# Substitutions in a nanobody against an avian immunoglobulin domain

The surface in question is a patch of beta strands and adjoining loops on an immunoglobulin domain-containing protein from birds of the group Neognathae. The binder is a nanobody of 114 residues, whose variable loops are called CDR1, CDR2 and CDR3.

Target sequence: MIISKAKTNGVIDQSPLSVIAQQGESINITCTLESAHEEIIFFKAHIQLEKLLHASSQKAVTISHAFANRLEFSNQEKELVITLHNLQKNDTDMYVCAAVLKNSLTMSESGTMVLVEGTVCLIRNN

Starting nanobody: QVQLVESGGGLVQAGGSLRLSCAASGSIFRYARVGWYRQAPGKQRELVAAITSVGSTNYADSVKGRFTLSRDNAKNTVYLQMNSLKPEDTAVYYCNVELFEDYWGQGTQVTVSS

Folding the sequences together gives this model.
């Protein structure tokens, strides 16, 4: 039975709000909930909608092919920390945490805007 | 898991107007593609209009110039303004939300009498 009246509980506090990374760097994104959760979803959603991580206590963790060996996470009762490794320019996007509790979906309102810049160019100008 | 509430259907004479609304809880419309589909008796469900998370719209040829889709992210609501209605617009209209999977409303009846 679907509980149709369940309200979204709590706010997901997501940090940082934005980050500029150099190509090849790693970043941490932290999401804090007011309450325990049953499922965690992490996705990118501005340029390209794509689920990157789906985790629950009941099922195997799913990580997208694009981040299969570049995403780590720690999932505590009220805190999710996601590390994105070896960032590339096409990883530039808005990254969003979402959580499910009692069939109620909560999403971060802010997200994290990630801009990935290229490597430093050497300029020879005498 | 996503709750979709459709409203605004009804009976209207040809040439009239209706405004359909689709609302959801949470911030899902900020990130999702939202569409309106319709199904007349004995027909397949067809796309009427859709709007992306960044506001780009797409309309079926049969409704272009008569229907306008808009989004209010603060209210988590998408509106379909239907003007110059014709009897062939009679159908059940369904809200669709596409994020990680398709979520569907229960439908709202639109009946256009001649």
């Amino acid at each position: 039975m679907i509980i149709s009246k369940a309200k979204t509980n709590g706010v997901i506090d997501q940090s940082p709000l934005s980050v500029i990374a150099q190509q090849g760097e790693s970043i941490n994104i932290t999401c804090t909930l007011e309450s325990a959760h049953e499922e965690i979803i992490f996705f990118k959603a501005h340029i390209q909608l794509e689920k990157l991580l789906h985790a629950s206590s009941q099922k195997a963790v799913t990580i997208s092919h694009a981040f299969a060996n570049r995403l780590e996470f720690s999932n505590q009762e009220k805190e999710l920390v996601i590390t994105l490794h070896n960032l590339q320019k096409n990883d530039t996007d808005m990254y969003v945490c979402a959580a499910v509790l009692k069939n109620s979906l909560t999403m971060s309102e802010s997200g994290t805007m990630v801009l990935v810049e290229g490597t430093v160019c050497l300029i020879r100008n005498n | 898991q996503v709750q979709l509430v459709e409203s605004g259907g009804g009976l209207v004479q040809a040439g009239g107007s209706l405004r359909l609304s689709c609302a959801a809880s949470g911030s899902i419309f900020r990130y999702a593609r939202v569409g309106w589909y319709r199904q007349a008796p004995g027909k397949q469900r067809e796309l009427v209009a859709a709007i992306t998370s960044v506001g780009s719209t797409n309309y079926a040829d049969s409704v272009k110039g008569r229907f306008t889709l808009s989004r209010d992210n603060a209210k988590n609501t998408v509106y379909l303004q239907m003007n110059s209605l014709k009897p062939e617009d009679t159908a059940v209209y369904y809200c669709n939300v596409e994020l990680f999977e398709d979520y569907w409303g229960q439908g709202t009846q639109v009946t256009v009498s001649s």

Numbering runs sequentially along each chain and follows no antibody scheme. All structures and outcomes here are computed, and none has been confirmed by experiment. Each step makes one or more substitutions in the baseline, the best nanobody so far, and is compared with it.

## 1. Y31N/S53M/L99Q

The first step changes Tyr31 in CDR1, Ser53 in CDR2 and Leu99 in CDR3. The starting nanobody has no reliably modelled position on the target, so their contacts are unknown.

The predicted effect on binding is negative, and the variant's placement is also uncertain. Trading an aromatic ring and a leucine for polar amides may cost hydrophobic surface, but no single substitution can be blamed.

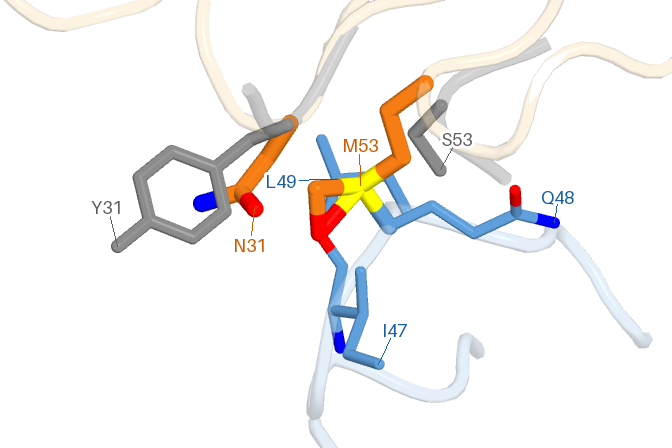
Y31N/S53M near the target's Ile47, Gln48 and Leu49, with the old binder laid onto the new pose, old side chains in gray, new ones in orange and target residues in blue. Throughout, dashed lines are the polar contacts of just the one model drawn; the discussion ignores those that don't recur across predictions.

## 2. S53N

Ser53 of CDR2, with no known partner, now changes alone to the somewhat larger asparagine.

The variant is at about parity with the baseline in predicted affinity, and is not kept. Its position remains unresolved, and one small polar side chain seems to serve about as well as the other.

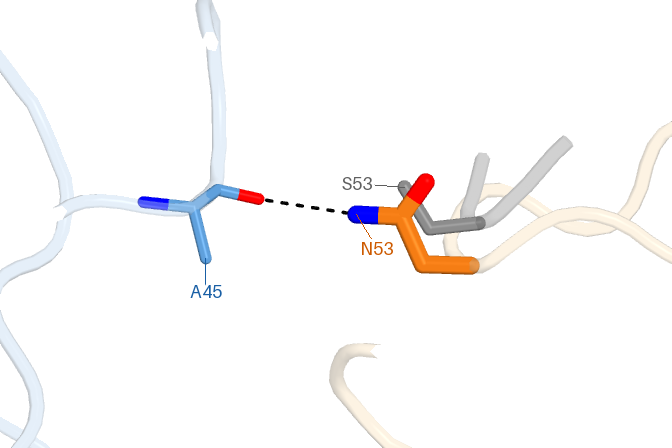
S53N, shown with the target's Ala45.

## 3. Y31I

Isoleucine, branched and aliphatic, replaces the ring of Tyr31 in CDR1, whose contacts are undefined.

Carrying Y31I, the modelled complex appears less stable than the baseline. No dependable binding geometry emerges, but the result suggests that hydrophobicity alone cannot replace this tyrosine.

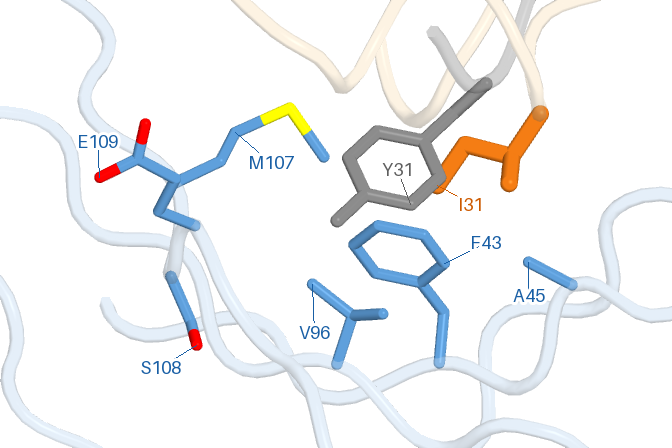
Y31I beside the target's Phe43, Ala45, Val96 and Met107.

## 4. Y31Q

The same CDR1 tyrosine becomes glutamine, a flexible side chain able to donate and accept hydrogen bonds.

The computed effect on binding is unfavorable. The nanobody again lacks a trustworthy placement, though hydrogen bonding without a ring seems insufficient here too.

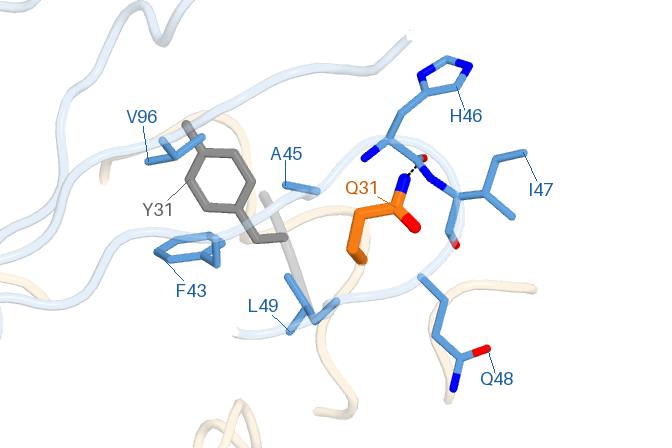
Y31Q with the target's Phe43, Val96 and the stretch from Ala45 to Leu49.

## 5. Y31A

Alanine cuts the nanobody's Tyr31 back to a methyl group.

This variant shows a loss of predicted affinity, with no contacts that can be trusted. Aliphatic, polar and small replacements have all fallen short, which points to the large aromatic ring as the useful feature.

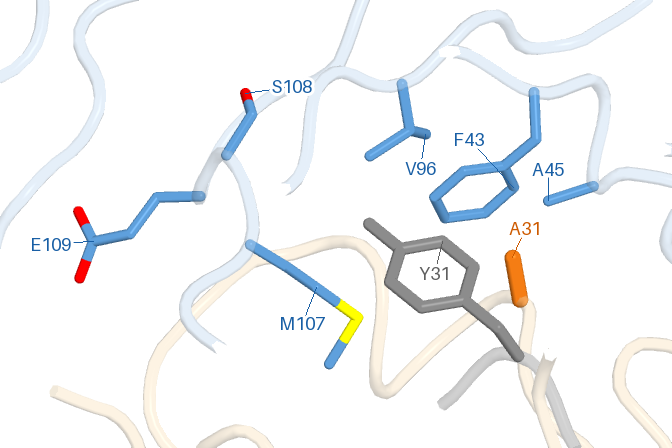
Y31A amid the target's Phe43, Ala45, Val96 and Met107.

## 6. R30S

Serine replaces Arg30 of CDR1, removing a long, positively charged side chain with no established partner.

With R30S, the modelled complex appears about as stable as the baseline, and arginine stays. The charge seems to matter little in this poorly placed nanobody.

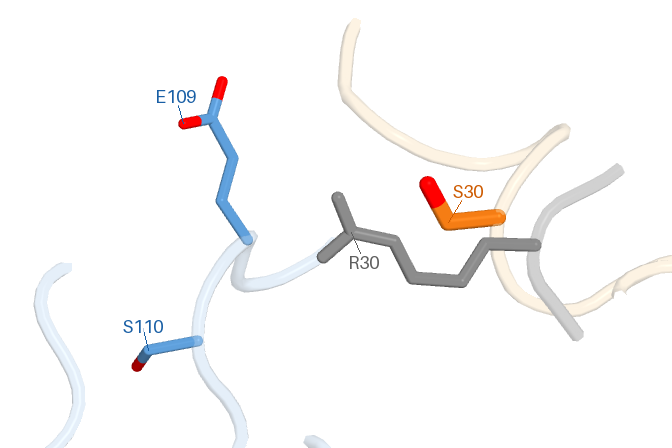
R30S next to the target's Glu109 and Ser110.

## 7. G26I

Gly26, at the start of CDR1 and likewise without assigned contacts, becomes isoleucine, which adds bulk and restricts the backbone.

The expected effect on binding is essentially neutral. The placement is still too uncertain to explain why, and the starting sequence remains the baseline.

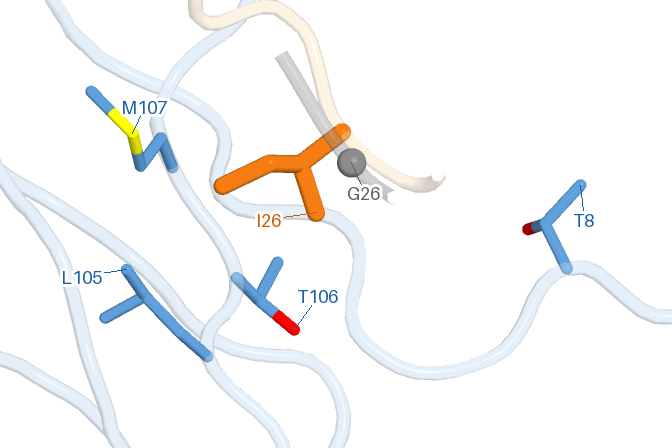
G26I with the target's Thr8, Leu105, Thr106 and Met107.

## 8. S27D

Aspartate puts a negative charge in place of Ser27, another CDR1 residue whose partners are unknown.

The variant gains predicted affinity and becomes the baseline. The nanobody now takes a credible position, in which the backbone of Asp27 forms a hydrogen bond with the backbone of the target's Leu105. That bond does not involve the carboxylate, so the contact alone does not explain the gain. Aspartate may favor a CDR1 shape that fits against this strand.

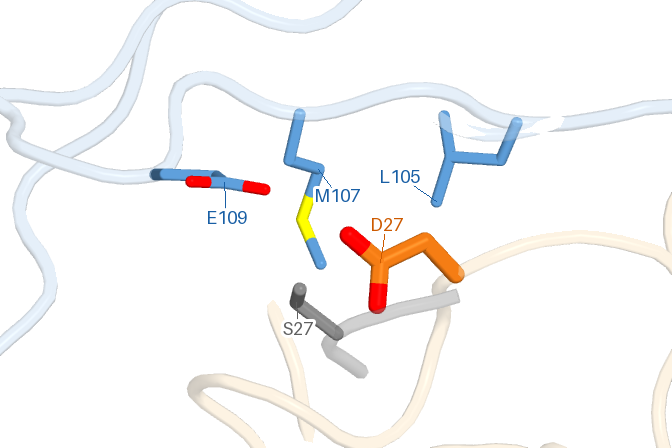
S27D alongside the target's Leu105, Met107 and Glu109.

## 9. Y31G

Glycine removes the side chain of the nanobody's Tyr31 entirely. In the baseline, the ring lies against the target's Phe43, Ala45, Val96 and Met107, and the residue forms hydrogen bonds to the backbone of the target's Ser108 and Glu109.

Carrying Y31G, the modelled complex appears far less stable, and its defined geometry is lost. Tyrosine probably anchors the loop by covering a hydrophobic patch while reaching polar groups at its edge, a double role that would also account for the earlier losses here.

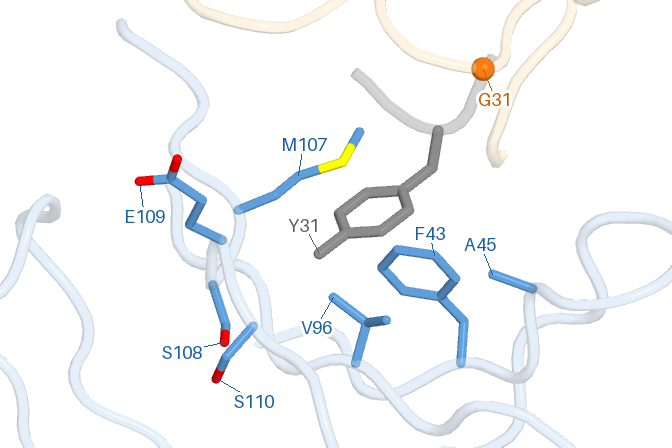
Y31G with the target's Phe43, Ala45, Val96, Met107, Ser108 and Glu109.

## 10. I28V/Y31H/L99I

This step alters Ile28 of CDR1, which rests on the target's Leu105, the Tyr31 anchor, and Leu99 of CDR3, which meets the target's Phe43 and Met107.

The predicted effect on binding is strongly negative, and the nanobody can no longer be placed reliably. Histidine is smaller and more polar than tyrosine, valine shortens a side chain, and isoleucine moves a branch point. Each could loosen the hydrophobic packing, and their shares cannot be separated.

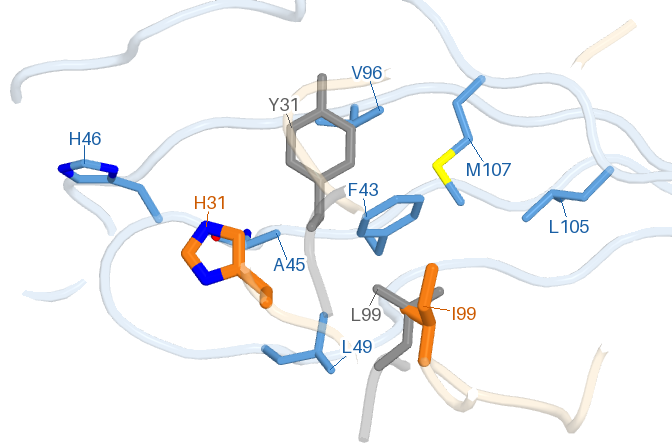
Y31H/L99I with the target's Phe43, Ala45, Val96, Leu105 and Met107.

## 11. Y31W/S53Y/F100W

Tryptophan replaces both Tyr31 in CDR1 and Phe100 in CDR3, while tyrosine replaces Ser53 in CDR2. Tyr31 occupies its hydrophobic patch, Ser53 has no lasting contact, and Phe100 lies against the target's Ile41, Phe43, Lys51 and Leu105.

Predicted affinity rises, and all three substitutions enter the baseline. Trp31 keeps the tyrosine's packing partners and extends to the target's Met94, Ser110 and Gly111, retaining the hydrogen bond to the Ser108 backbone but not that to Glu109. Tyr53 packs against the target's His46 and forms a hydrogen bond with it. Trp100 adds the target's Met107 to the phenylalanine's contacts.

Elsewhere, the nanobody's Asp27 gains a hydrogen bond to the target's Met107 backbone, while its Glu101 loses a salt bridge to the target's Lys51. Broader aromatic coverage probably outweighs the lost polar contacts, although the credit belongs to the set as a whole.

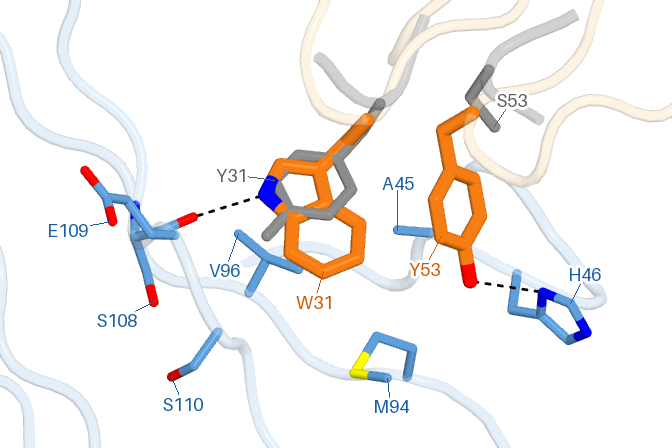
Y31W/S53Y with the target's Ala45, His46, Met94, Val96 and Ser108 to Ser110.

## 12. V54L

Val54 of CDR2, which only grazes the target's His46, is lengthened to leucine.

With V54L, the modelled complex appears about as stable as the baseline, so valine is retained. Leucine makes the same glancing contact, suggesting that the position is too peripheral for an extra carbon to matter.

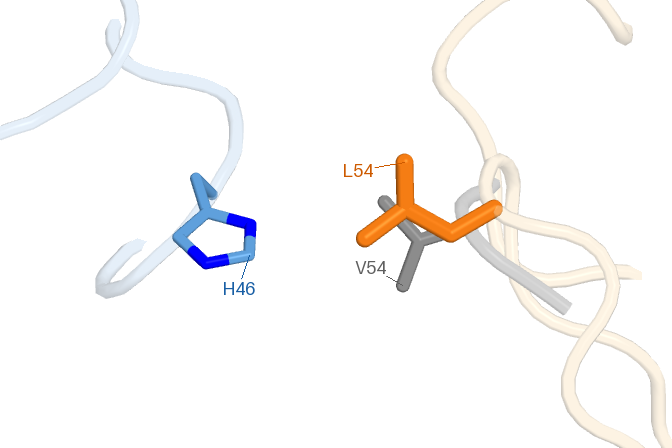
V54L near the target's His46.

## 13. D27N

Asparagine keeps the shape of Asp27 in CDR1 but removes its charge. The aspartate has a backbone-to-backbone hydrogen bond with the target's Leu105 and also bonds to the backbone of the target's Met107.

The computed effect on binding is positive, and Asn27 is carried forward. It gives up the Leu105 bond, keeps the Met107 bond, packs against that methionine and forms a hydrogen bond with the target's Glu109. The nanobody's Arg30 gains a salt bridge to the same glutamate, while its Leu99 loses contact with the target's Phe43.

The likely reason is electrostatic. Aspartate outdoes serine here but brings a negative charge close to Glu109, whereas an amide offers the same shape and can donate a hydrogen bond.

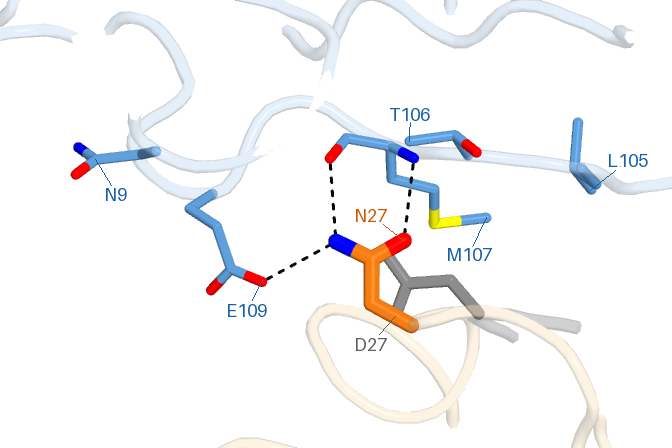
D27N with the target's Leu105, Thr106, Met107 and Glu109.

## 14. G26P/R30K/E98Y

In CDR1, proline replaces Gly26, which brushes the target's Ser104 and Leu105. Lysine replaces Arg30, which engages the target's Glu109 through packing, a salt bridge and a hydrogen bond to its backbone. In CDR3, tyrosine replaces Glu98, which scarcely reaches the target's Leu49.

The variant suffers a large loss of predicted affinity. Pro26 has no persistent contact, Lys30 only skims Glu109, and the nanobody's Asn27 loses its hold on Met107 and Glu109. New packing of Tyr98, Tyr53 and Leu99 against the target's Leu49, Ala45 and Phe43, respectively, does not compensate.

Proline may distort CDR1, and lysine may fail to reproduce arginine's hydrogen bonding. Since Arg30 was dispensable in the starting nanobody, any dependence on it would have arisen with the later substitutions.

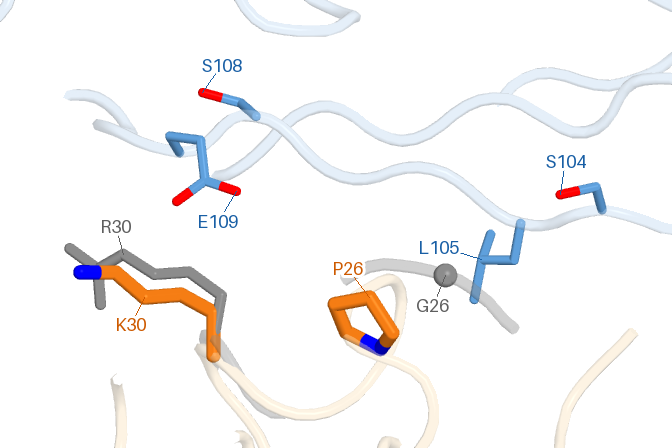
G26P/R30K with the target's Ser104, Leu105, Ser108 and Glu109.

## 15. G26D/I28R/E98F

Charged residues replace Gly26 and Ile28 in CDR1, and phenylalanine replaces Glu98 in CDR3. Ile28 sits against the target's Leu105 and Met107, while the other two make only their marginal contacts.

Carrying these substitutions, the modelled complex appears less stable than the baseline. Asp26 remains peripheral, Arg28 keeps only Leu105, and Phe98 packs against the target's Leu49. The nanobody's Leu99 regains the target's Phe43, but both it and Asn27 lose Met107. This general retreat from the methionine plausibly explains the decline, though no substitution is isolated.

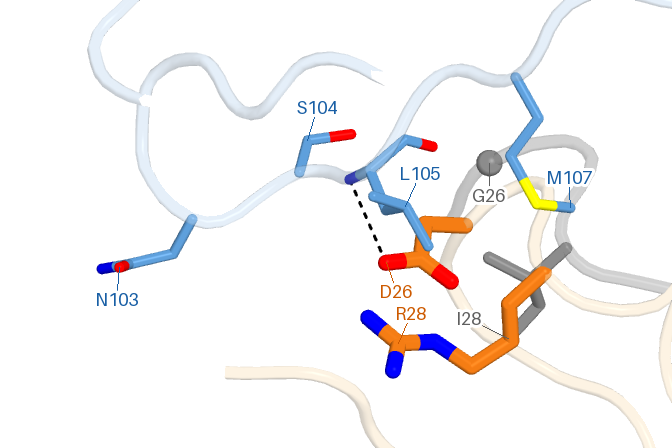
I28R/G26D beside the target's Asn103, Ser104, Leu105 and Met107.

## 16. N27W/I28V/Y53D

Tryptophan replaces Asn27, the CDR1 link to the target's Met107 and Glu109. Valine shortens Ile28, which covers the target's Leu105 and Met107, and aspartate replaces Tyr53, the CDR2 partner of the target's His46.

The expected effect on binding is strongly negative. Trp27 packs on Leu105 without the asparagine's hydrogen bonds, Val28 barely reaches its partners, and Asp53 leaves His46 and only grazes the target's Ala45. The nanobody's Arg33 forms a hydrogen bond to the His46 backbone, and both it and Glu98 pack against the target's Leu49. These additions apparently cannot offset the weakening of CDR1 and CDR2 together.

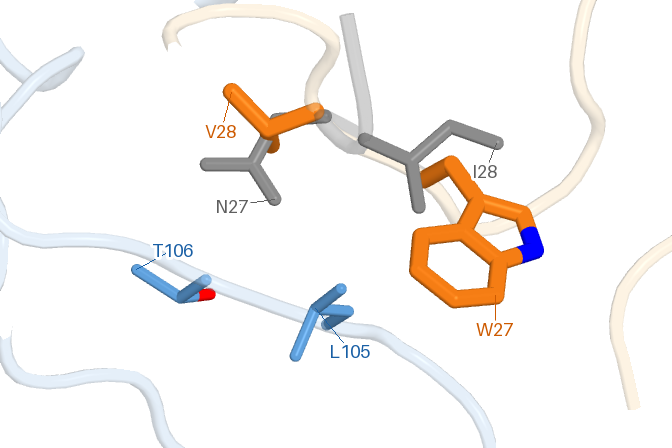
N27W/I28V near the target's Leu105 and Thr106, with the old binder laid onto the new pose.

## The resulting design and what the target favors

The best design is the baseline from step 13, which carries S27N/Y31W/S53Y/F100W. Its predicted binding is far better than that of the starting nanobody, although the modelled interface is only moderately certain.

Final nanobody: QVQLVESGGGLVQAGGSLRLSCAASGNIFRWARVGWYRQAPGKQRELVAAITYVGSTNYADSVKGRFTLSRDNAKNTVYLQMNSLKPEDTAVYYCNVELWEDYWGQGTQVTVSS

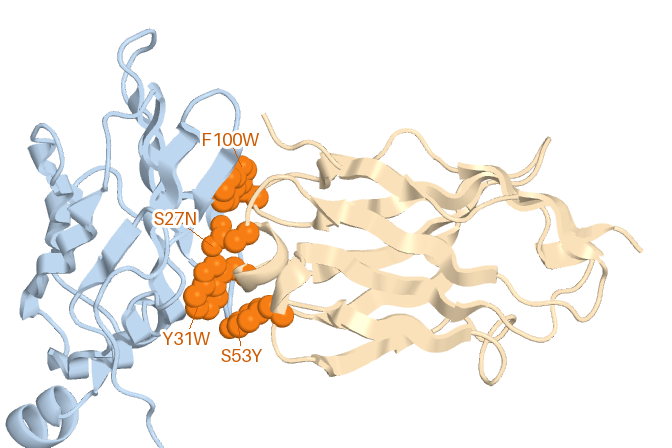
The whole final complex, with the target in pale blue, the binder in pale orange and the side chains that differ from the start as orange spheres.

The predictions favor broad hydrophobic coverage with well-matched polar contacts at the rim. Binder position 31 needs a large aromatic side chain, tyrosine or tryptophan, over the target's Phe43, Ala45, Val96 and Met107. Binder Trp100 covers the target's Ile41, Phe43, Lys51, Leu105 and Met107, and binder Val2, Ile28 and Leu99 complete the packing around that leucine and methionine.

At the rim, the models prefer a neutral amide at binder position 27, bonded to the target's Met107 backbone and Glu109, with binder Arg30 pairing with the same glutamate. Tyrosine at binder position 53 suits the target's His46, though its benefit, like that of each tryptophan, is seen only in combination.

The clearest thing to avoid is a smaller or nonaromatic residue at binder position 31. The predictions also disfavor combinations that pull CDR1 away from the target's Met107 and Glu109, even when they add packing on its Leu49. Extra aliphatic bulk at binder positions 26 and 54 brings no evident predicted benefit.